# Swaps in an antibody Fv against a peptide synthetase carrier domain

The target is the carrier domain of nonribosomal peptide synthetase 2 from Cochliobolus heterostrophus.

Target sequence: ELLSQWERDVSQLLIRMLATSSDKLKRTSSFFNLGIDSVSAIRFCSELRKAGLGDYSVSEVLKHPSIASLASLKKLQS

Starting Fv, numbered sequentially along each chain: VH: EVQLVESGGGLVQPGGSLRLSCAASGLTLRRHVMSWVRQAPGKGLEWVSVFDDDRNTNNADSVKGRFTISRDNSKNTLYLQMNSLRAEDTAVYYCARLNILLGLDVWGQGTTVTVSS VL: DIQMTQSPSSLSASVGDRVTITCRASQSIRNDLNWYQQKPGKAPKLLIYAASSLQSGVPSRFSGSGSGTDFTLTISSLQPEDFAIYYCQEFDDEDEPLTFGPGTKVDIK

This is the structural model for those sequences.
């Protein structure tokens, strides 16, 4: 399935942050199964902002714990 | 349109001080990691300093203890305070955004510092 | 400290030529390698990030490859506007400081 540029960029951040591989990360993969918890969600939100990918609260990340779900919030992208 | 505009360069004697400014428009500096990069005449690029926030700054070894990076959020302006200047600090100084995924993705036009007797 | 080298230091090529520039890191930096283009009198411009990802707006004749210690920038068909100096840069948030290569000057023959 084709990923948007935003989804590709978020995938790259997660691969780096979680030391995982592109083969294991799908747009529907649960952030929790990839190892994100409430503490690392704070870091993830900060990294999304510093990568220019949007302002997300920790609550939004925890309630939308996949790339696909987070994309559904329709925040301003790119 | 995102713009970074450096200013404050000029001619200064060795041992002198100078403060460079980088005014941002279309970009809110407090939300981003910012950097200074310099280029001596006819030479390559050299990273100088990075500002993440007040507790997370770093300077290259060549300028450590002499240069201080800072930011004034109310003026949306990044600064580089340069003290104890030496001839080898002569360069064009660029302000740039450090996108943690992309690298240095937005650059200013540069301001020239000449350190000479 | 990571040392970056580039080869060649300069080259001349004709419009339409395939041009290859290499960058080597003194230790593994995985794919944390960027390429920048700097035209005379201008600020540098990001071309490639993460070793092989093309920045938005960069022509497709530019490509990057490599991982670990050895990296390559390729221009598949050199154009007159590609006259510039090309810099690699290590970009690893775990290593300090951020380090540029010495640059490769590309002249049009």
């Amino acid at each position: 399935e084709l990923l948007s540029q935003w989804e590709r960029d978020v995938s790259q951040l997660l691969i780096r942050m979680l030391a995982t591989s592109s083969d294991k990360l799908k747009r529907t993969s649960s952030f929790f199964n990839l190892g994100i918890d409430s503490v690392s969600a704070i870091r993830f939100c900060s990294e999304l902002r510093k990568a220019g990918l949007g302002d997300y609260s920790v609550s939004e990340v925890l309630k939308h714990p996949s790339i696909a779900s987070l994309a559904s919030l329709k925040k301003l992208q790119s | 349109e995102v713009q970074l505009v450096e200013s404050g360069g000029g001619l200064v004697q060795p041992g002198g001080s100078l403060r460079l400014s980088c005014a941002a428009s279309g970009l809110t500096l407090r939300r981003h990691v910012m950097s200074w990069v310099r280029q001596a005449p006819g030479k390559g690029l050299e990273w100088v300093s990075v500002f993440d926030d007040d507790r997370n700054t770093n300077n290259a070894d060549s300028v450590k203890g002499r240069f201080t990076i800072s930011r004034d959020n109310s003026k949306n302006t990044l600064y580089l305070q340069m003290n104890s200047l030496r001839a080898e600090d002569t360069a064009v100084y660029y302000c740039a955004r450090l996108n943690i995924l992309l690298g240095l993705d937005v650059w200013g036009q540069g301001t020239t510092v000449t350190v000479s007797s | 400290d990571i040392q970056m080298t580039q080869s060649p230091s300069s080259l001349s090529a004709s419009v339409g030529d395939r041009v290859t520039i290499t960058c080597r890191a003194s230790q593994s930096i995985r794919n944390d390698l960027n390429w920048y283009q700097q035209k005379p009198g201008k600020a540098p411009k990001l071309l490639i990030y993460a070793a092989s990802s093309l920045q938005s707006g960069v022509p497709s004749r530019f490509s990057g490859s490599g991982s670990g210690t050895d990296f390559t920038l390729t221009i598949s068909s050199l154009q007159p506007e590609d006259f510039a100096i090309y810099y690699c840069q290590e970009f690893d948030d775990e290593d300090e400081p951020l380090t540029f290569g010495p640059g490769t000057k590309v002249d049009i023959k």

Every structure and binding effect described here is a computational prediction, not a measurement.

## Step 1: VH R31E / VL A50H

Q: What would you expect from applying VH R31E / VL A50H to the starting design?

A: Expect much weaker binding. The starting design remains the template, meaning the best so far. VH R31, in CDR-H1, forms a salt bridge with target D55 and a backbone hydrogen bond to target R49, while VL A50, in CDR-L2, only grazes target Q12. The variant has no reliable pose. Glutamate may repel D55, but either swap could be responsible.

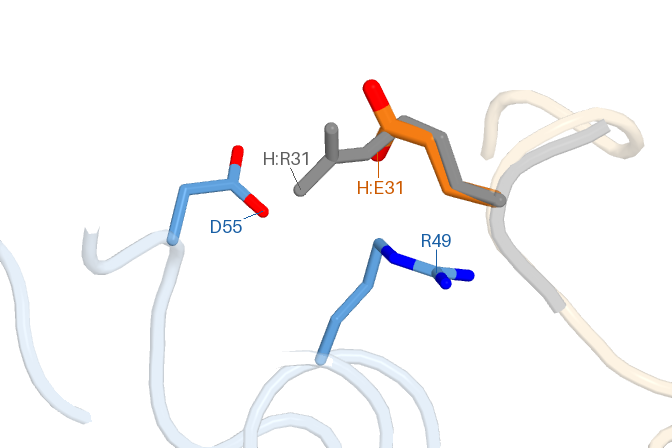
VH R31E on the template's pose near target R49 and D55, with the old side chain gray, the new one orange and target residues blue. These views use one predicted model apiece and draw its polar contacts as dashes; only those that persist from model to model count as bonds in the text.

## Step 2: VH V33G / VL S53E

Q: What's the verdict on VH V33G / VL S53E?

A: Strongly unfavourable in the prediction, so both are dropped. VH V33, in CDR-H1, rests against target K50, while VL S53, in CDR-L2, has no lasting contact. The model cannot place the variant with confidence. Glycine would remove the support for K50, though the added glutamate may also matter.

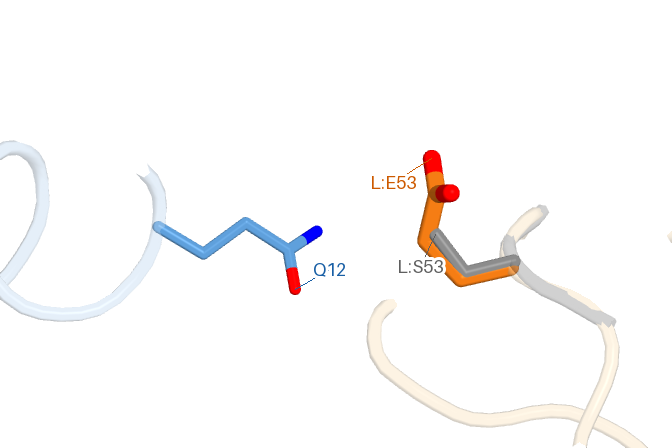
VL S53E on the template's pose, near target Q12.

## Step 3: VH I100A

Q: Is the effect of VH I100A on affinity positive, negative or null?

A: Roughly null, as computed, and the template stays. In CDR-H3, isoleucine lies against target E47, K50 and A51. Alanine gives up E47 but keeps the other two, including a backbone-to-backbone hydrogen bond with K50. Its backbone also bonds to target R16, which VL F91 now touches. Bulk seems dispensable here.

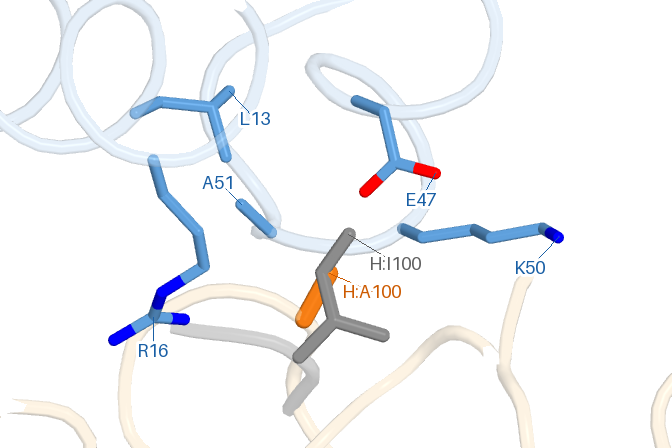
VH I100A among target L13, R16, E47, K50 and A51.

## Step 4: VH I100D

Q: Is the VH I100D variant expected to keep, gain or lose binding?

A: It is likely to lose a great deal, and is set aside. No dependable pose replaces the isoleucine's contacts. Since alanine is tolerated, charge is a likelier cause than size: aspartate would sit partly buried near the acidic target E47.

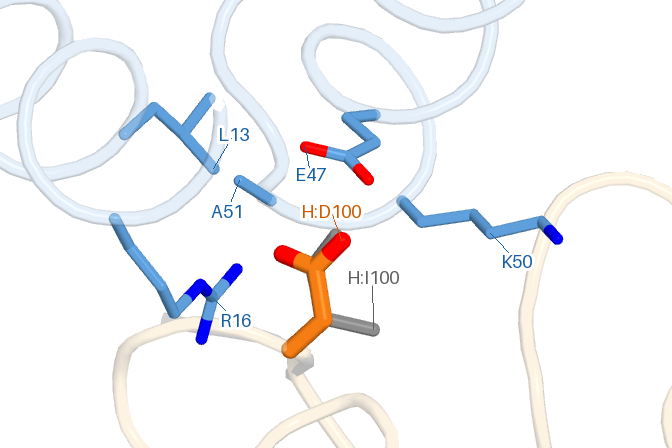
VH I100D on the template's pose, near target R16, E47, K50 and A51.

## Step 5: VH L101F

Q: What would you expect from VH L101F?

A: Expect far weaker binding, which leaves the template unchanged. This CDR-H3 leucine nestles against D9 and Q12 on a target helix. With phenylalanine, the position of the Fv becomes uncertain. A rigid ring may not fit the space that leucine fills.

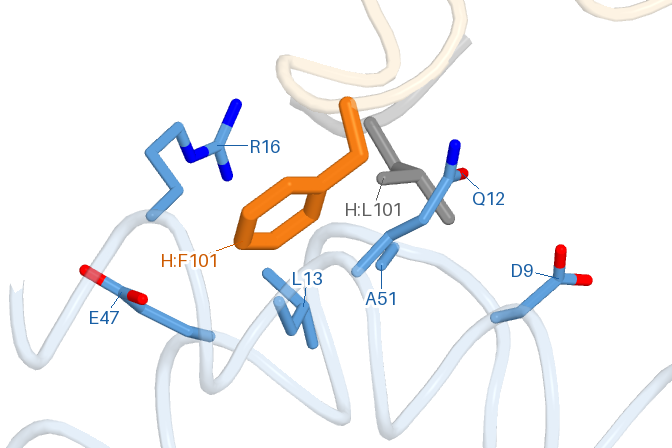
VH L101F on the template's pose, near target D9, Q12, L13 and R16.

## Step 6: VH L101M

Q: What's the verdict on VH L101M?

A: Very unfavourable for predicted binding, and leucine stays. Methionine is flexible and close to leucine in size, yet it yields no trustworthy pose against target D9 and Q12. Taken with phenylalanine, this suggests that the site needs leucine's branched shape as well as its hydrophobicity.

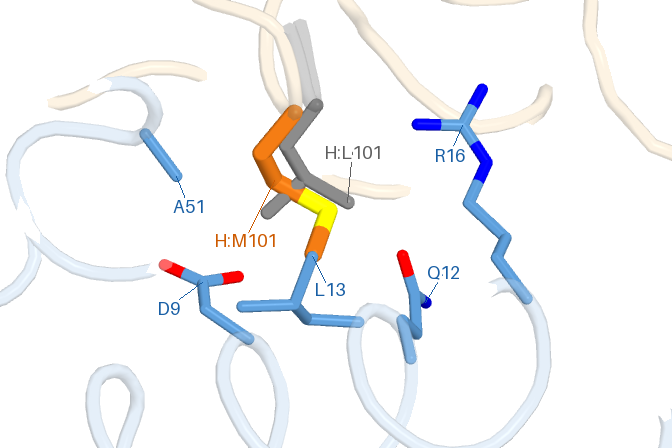
VH L101M near target D9, Q12, L13 and R16.

## Step 7: VH N99R

Q: Does VH N99R have a positive, negative or null effect on affinity?

A: Positive in the model, and the variant becomes the template. Like the asparagine at this CDR-H3 position, arginine touches target A51 and hydrogen-bonds to its backbone. Its long, positive side chain also reaches target D9, forming a salt bridge.

The pose shifts as well. VH H32 bonds to the backbone of target S78, VH L101 meets target R16, and VH D52 switches its salt bridge from target K50 to R49. VH R31 loses its hold on R49. The gain may owe as much to this reseating as to the new charge pair.

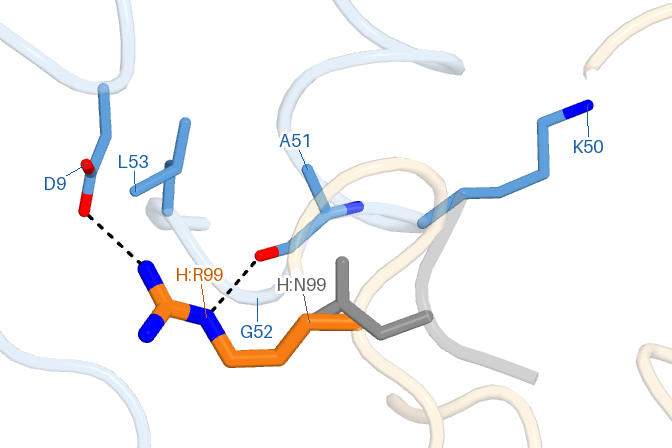
VH N99R near target D9, A51, G52 and L53.

## Step 8: VH L102G / VL Y49H

Q: Should VH L102G / VL Y49H keep, gain or lose binding?

A: A heavy loss is predicted, so neither is kept. VH L102, in CDR-H3, lies against target D9 and L53. The framework residue VL Y49 leans on D9 and hydrogen-bonds to it and to target Q5. The variant finds no convincing pose. Both swaps shrink side chains around D9, and their effects cannot be separated.

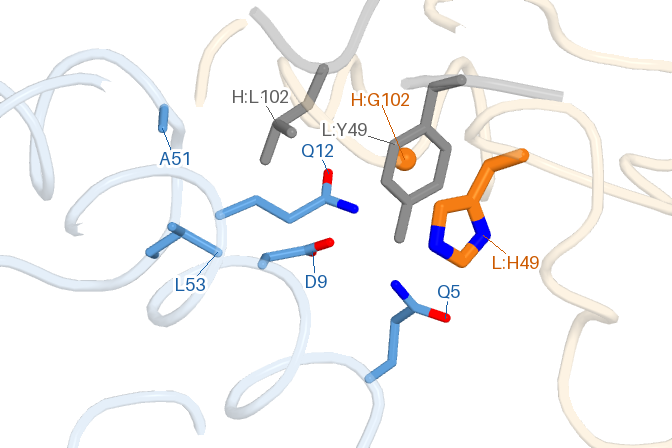
VH L102G and VL Y49H near target Q5, D9 and L53.

## Step 9: VL D93Y / VL P97S

Q: What would you expect from VL D93Y / VL P97S, both in CDR-L3?

A: Expect stronger binding, and both swaps enter the template. VL D93 only brushes target R16, and in the starting design it sat near the like charge of target E47. Tyrosine lies against both and hydrogen-bonds to target R43 and E47. A neutral ring with a hydroxyl plausibly suits this patch of mixed charges. VL 97 has no stable contact before or after, but an indirect contribution remains possible.

Elsewhere, VH D52 returns from target R49 to K50, and VH L101 gains target L13. VH R99 loses its salt bridge to target D9 and its hydrogen bond to target A51, so neither appears essential.

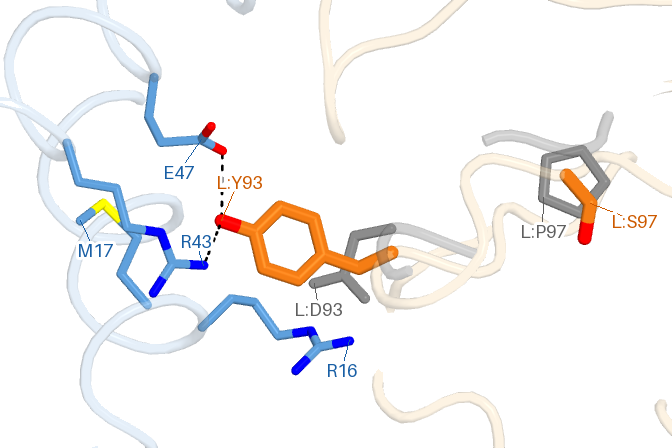
VL D93Y and VL P97S, with target R16, M17, R43 and E47.

## Step 10: VH R99Y / VL S53Y

Q: What's the verdict on VH R99Y / VL S53Y?

A: Sharply unfavourable, as modelled, and the template stands. VH R99 now simply rests on target A51, while VL S53 skims target Q5 and D9. With two tyrosines, no credible pose emerges. Either ring could crowd the interface.

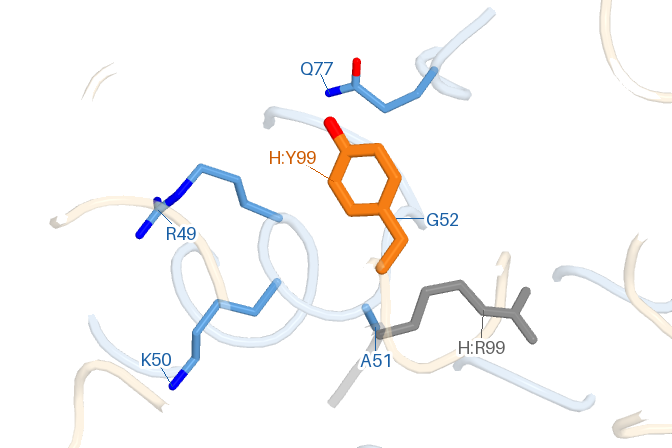
VH R99Y near target K50, A51 and G52.

## Step 11: VL D95L

Q: Is the effect of VL D95L positive, negative or null?

A: About null for predicted affinity, so it is not adopted. Neither aspartate nor leucine holds a contact from this CDR-L3 position, which probably explains the indifference. VL Y93 stops lying against target E47, at little apparent cost.

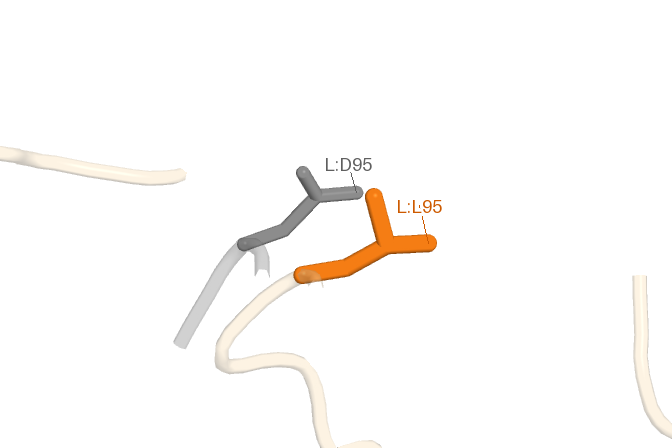
VL D95L, with no target residue close enough to draw.

## Step 12: VH V33E / VL Y49R

Q: Is VH V33E / VL Y49R likely to keep, gain or lose binding?

A: It is predicted to lose much of it, and is discarded. On paper, glutamate could pair with target K50, which VH V33 touches, and arginine with target D9, which VL Y49 bonds to. Yet the model gives no reliable pose. A nearby opposite charge may not compensate for a lost close fit.

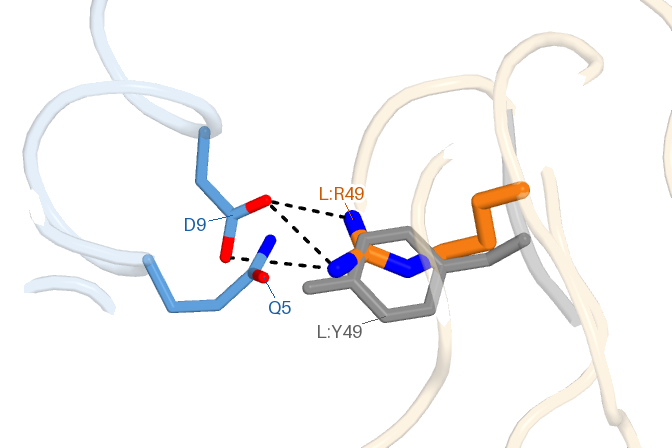
VL Y49R near target Q5 and D9.

## Step 13: VH L102I / VL Y49V

Q: What would you expect from VH L102I / VL Y49V?

A: Expect a large drop in binding, so the template stays. VH L102 touches target D9, A51 and L53, whereas isoleucine keeps only D9. Valine, short and without a hydroxyl, loses the tyrosine's contacts with target Q5 and D9. New hydrogen bonds from VH R99, VL N31 and VL D32 to target A51, R16 and Q12, respectively, apparently cannot make up the difference. Either swap, or both, could account for the drop.

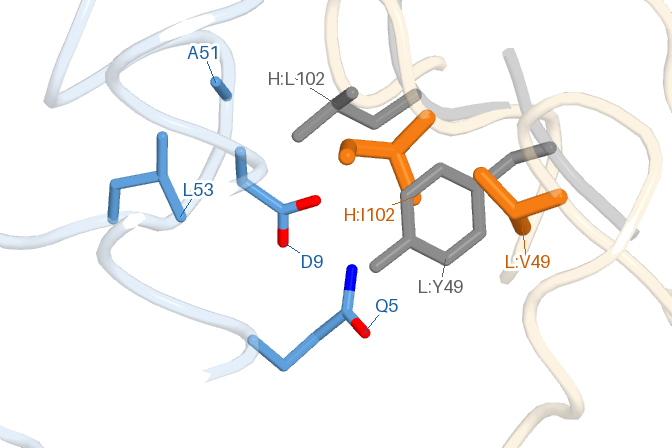
VH L102I and VL Y49V near target Q5, D9, A51 and L53.

## Step 14: VH R31K

Q: What's the verdict on VH R31K?

A: Neutral, with computed binding about unchanged, and arginine stays. Lysine preserves the salt bridge to target D55 and the backbone hydrogen bond to target R49, as suits another long, positive side chain. It also lies against R49, and VH H32 picks up target Q77, without a clear benefit.

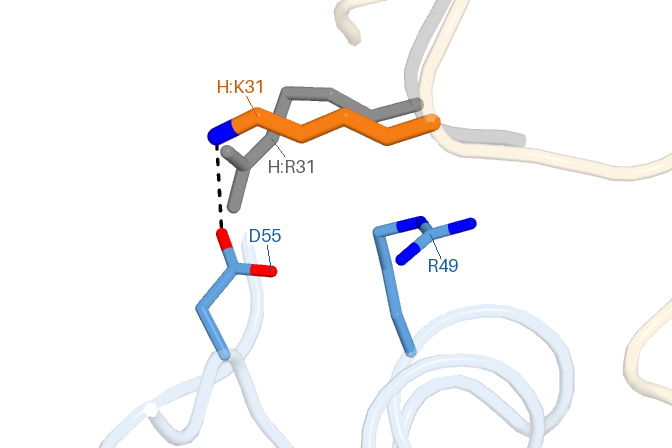
VH R31K beside target R49 and D55.

## Step 15: VH V33E

Q: Is the effect of VH V33E alone positive, negative or null?

A: Strongly negative in the prediction, so valine is retained. Its contact with target K50 gives way to an uncertain pose. Valine probably cushions the lysine's hydrocarbon stem, where a charge would be costly to bury, especially with VH D52 already pairing with K50. This swap could explain step 12 by itself, leaving the effect of VL Y49R unknown.

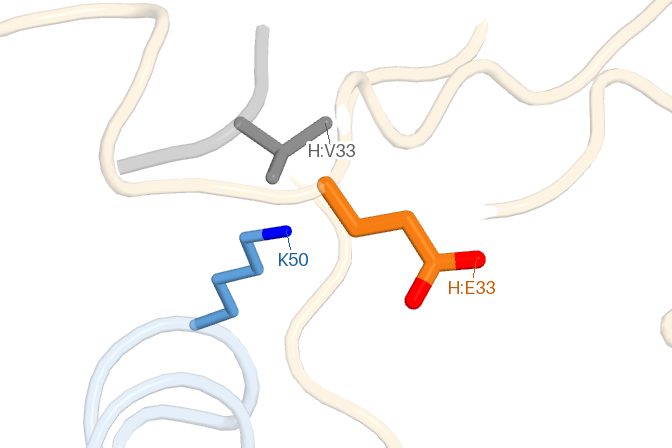
VH V33E beside target K50.

## Step 16: VH D52N / VL Y49F

Q: Would VH D52N / VL Y49F keep, gain or lose binding?

A: A steep loss is expected, and neither is carried forward. Asparagine removes the charge that VH D52, in CDR-H2, pairs with target K50. Phenylalanine removes the hydroxyl that VL Y49 offers to target Q5 and D9. Although shapes barely change, no dependable pose remains, suggesting that at least one of these polar groups matters.

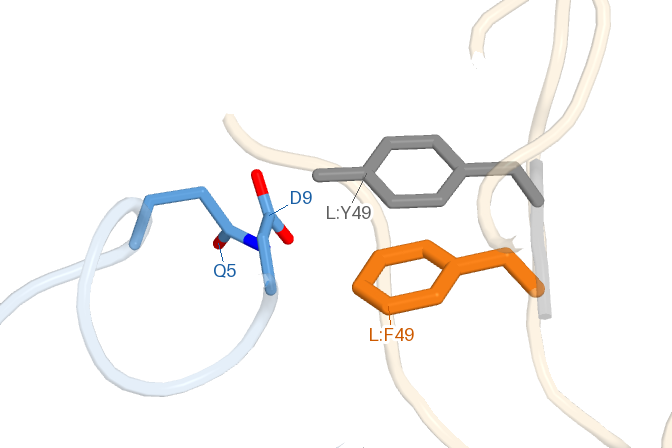
VL Y49F near target Q5 and D9.

## Step 17: VH R31N

Q: What would you expect from VH R31N?

A: Expect roughly unchanged binding, and the template is kept. Asparagine loses the salt bridge to target D55 and the backbone bond to target R49, but rests against R49, while VH H32 touches target Q77. A positive charge therefore seems optional here. If glutamate caused the loss in step 1, repulsion is a likelier reason than the missing bridge.

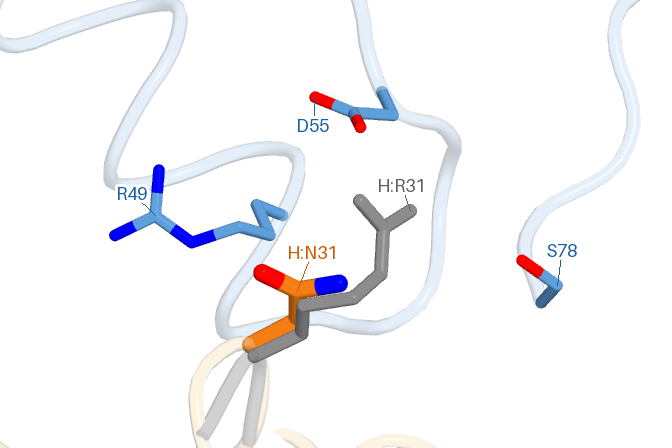
VH R31N near target R49, D55 and S78.

## Step 18: VH D52E / VL Y93D

Q: What's the verdict on VH D52E / VL Y93D?

A: Unfavourable, with weaker predicted binding, so both are dropped. The longer glutamate still touches target K50 but forms its salt bridge with target R49 instead. Aspartate at VL 93 pairs with target R16, giving up the tyrosine's ring contacts and its hydrogen bonds to target R43 and E47. VH L101 also loses target L13. The result fits a useful role for the tyrosine, though the swaps are not tested separately.

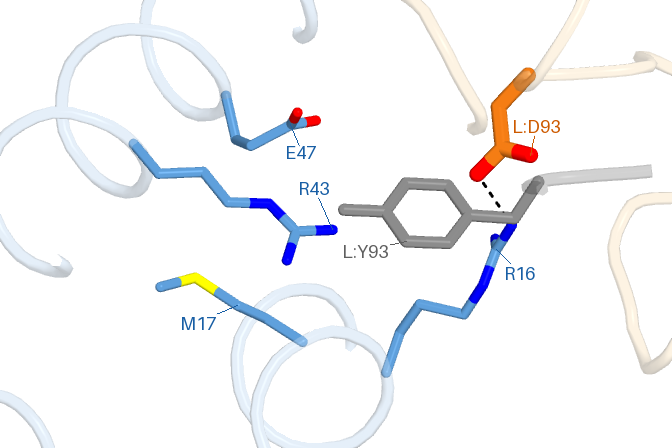
VL Y93D near target R16, M17, R43 and E47.

## The resulting design

The best design is the template from step 9, carrying VH N99R / VL D93Y / VL P97S. It has a confidently modelled interface and is predicted to bind far better than the starting Fv.

Final sequence: VH: EVQLVESGGGLVQPGGSLRLSCAASGLTLRRHVMSWVRQAPGKGLEWVSVFDDDRNTNNADSVKGRFTISRDNSKNTLYLQMNSLRAEDTAVYYCARLRILLGLDVWGQGTTVTVSS VL: DIQMTQSPSSLSASVGDRVTITCRASQSIRNDLNWYQQKPGKAPKLLIYAASSLQSGVPSRFSGSGSGTDFTLTISSLQPEDFAIYYCQEFDYEDESLTFGPGTKVDIK

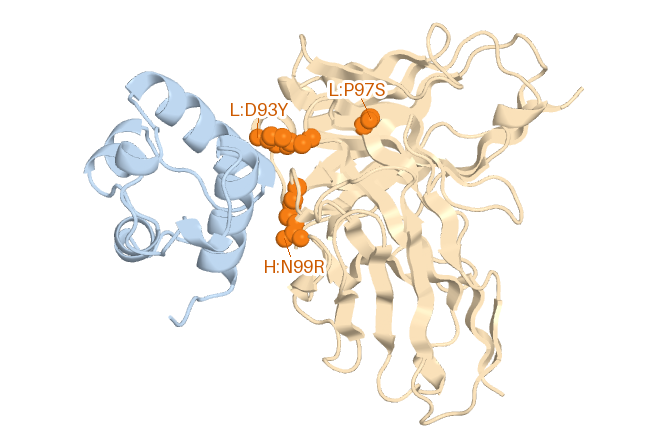
The whole final complex, with the target pale blue, the binder pale orange and the side chains that differ from the start as orange spheres.

## What this target wants from a binder

The predictions favor a close nonpolar fit from CDR-H3, surrounded by well-placed polar groups. VH 101 wants leucine, against target L13 and R16. Arginine is favored over asparagine at VH 99, beside target A51, even though its salt bridge does not persist. VH 100 bonds to target K50 through its backbone and accepts isoleucine or alanine. Small, nonpolar VH V33 supports the same lysine.

Evidence from paired swaps also favors keeping aspartate at VH 52 for target K50, leucine at VH 102 for target D9, A51 and L53, and tyrosine at VL 49 for target Q5 and D9. Tyrosine at VL 93, introduced along with VL S97, suits the patch of target R16, R43 and E47.

There is more freedom at VH 31, which takes arginine, lysine or asparagine, and at VL 95. The predictions argue against acidic side chains at VH 33 and VH 100, and possibly at VH 31, and against phenylalanine or methionine at VH 101. They also discourage giving up a snug contact merely to place a charge near its opposite.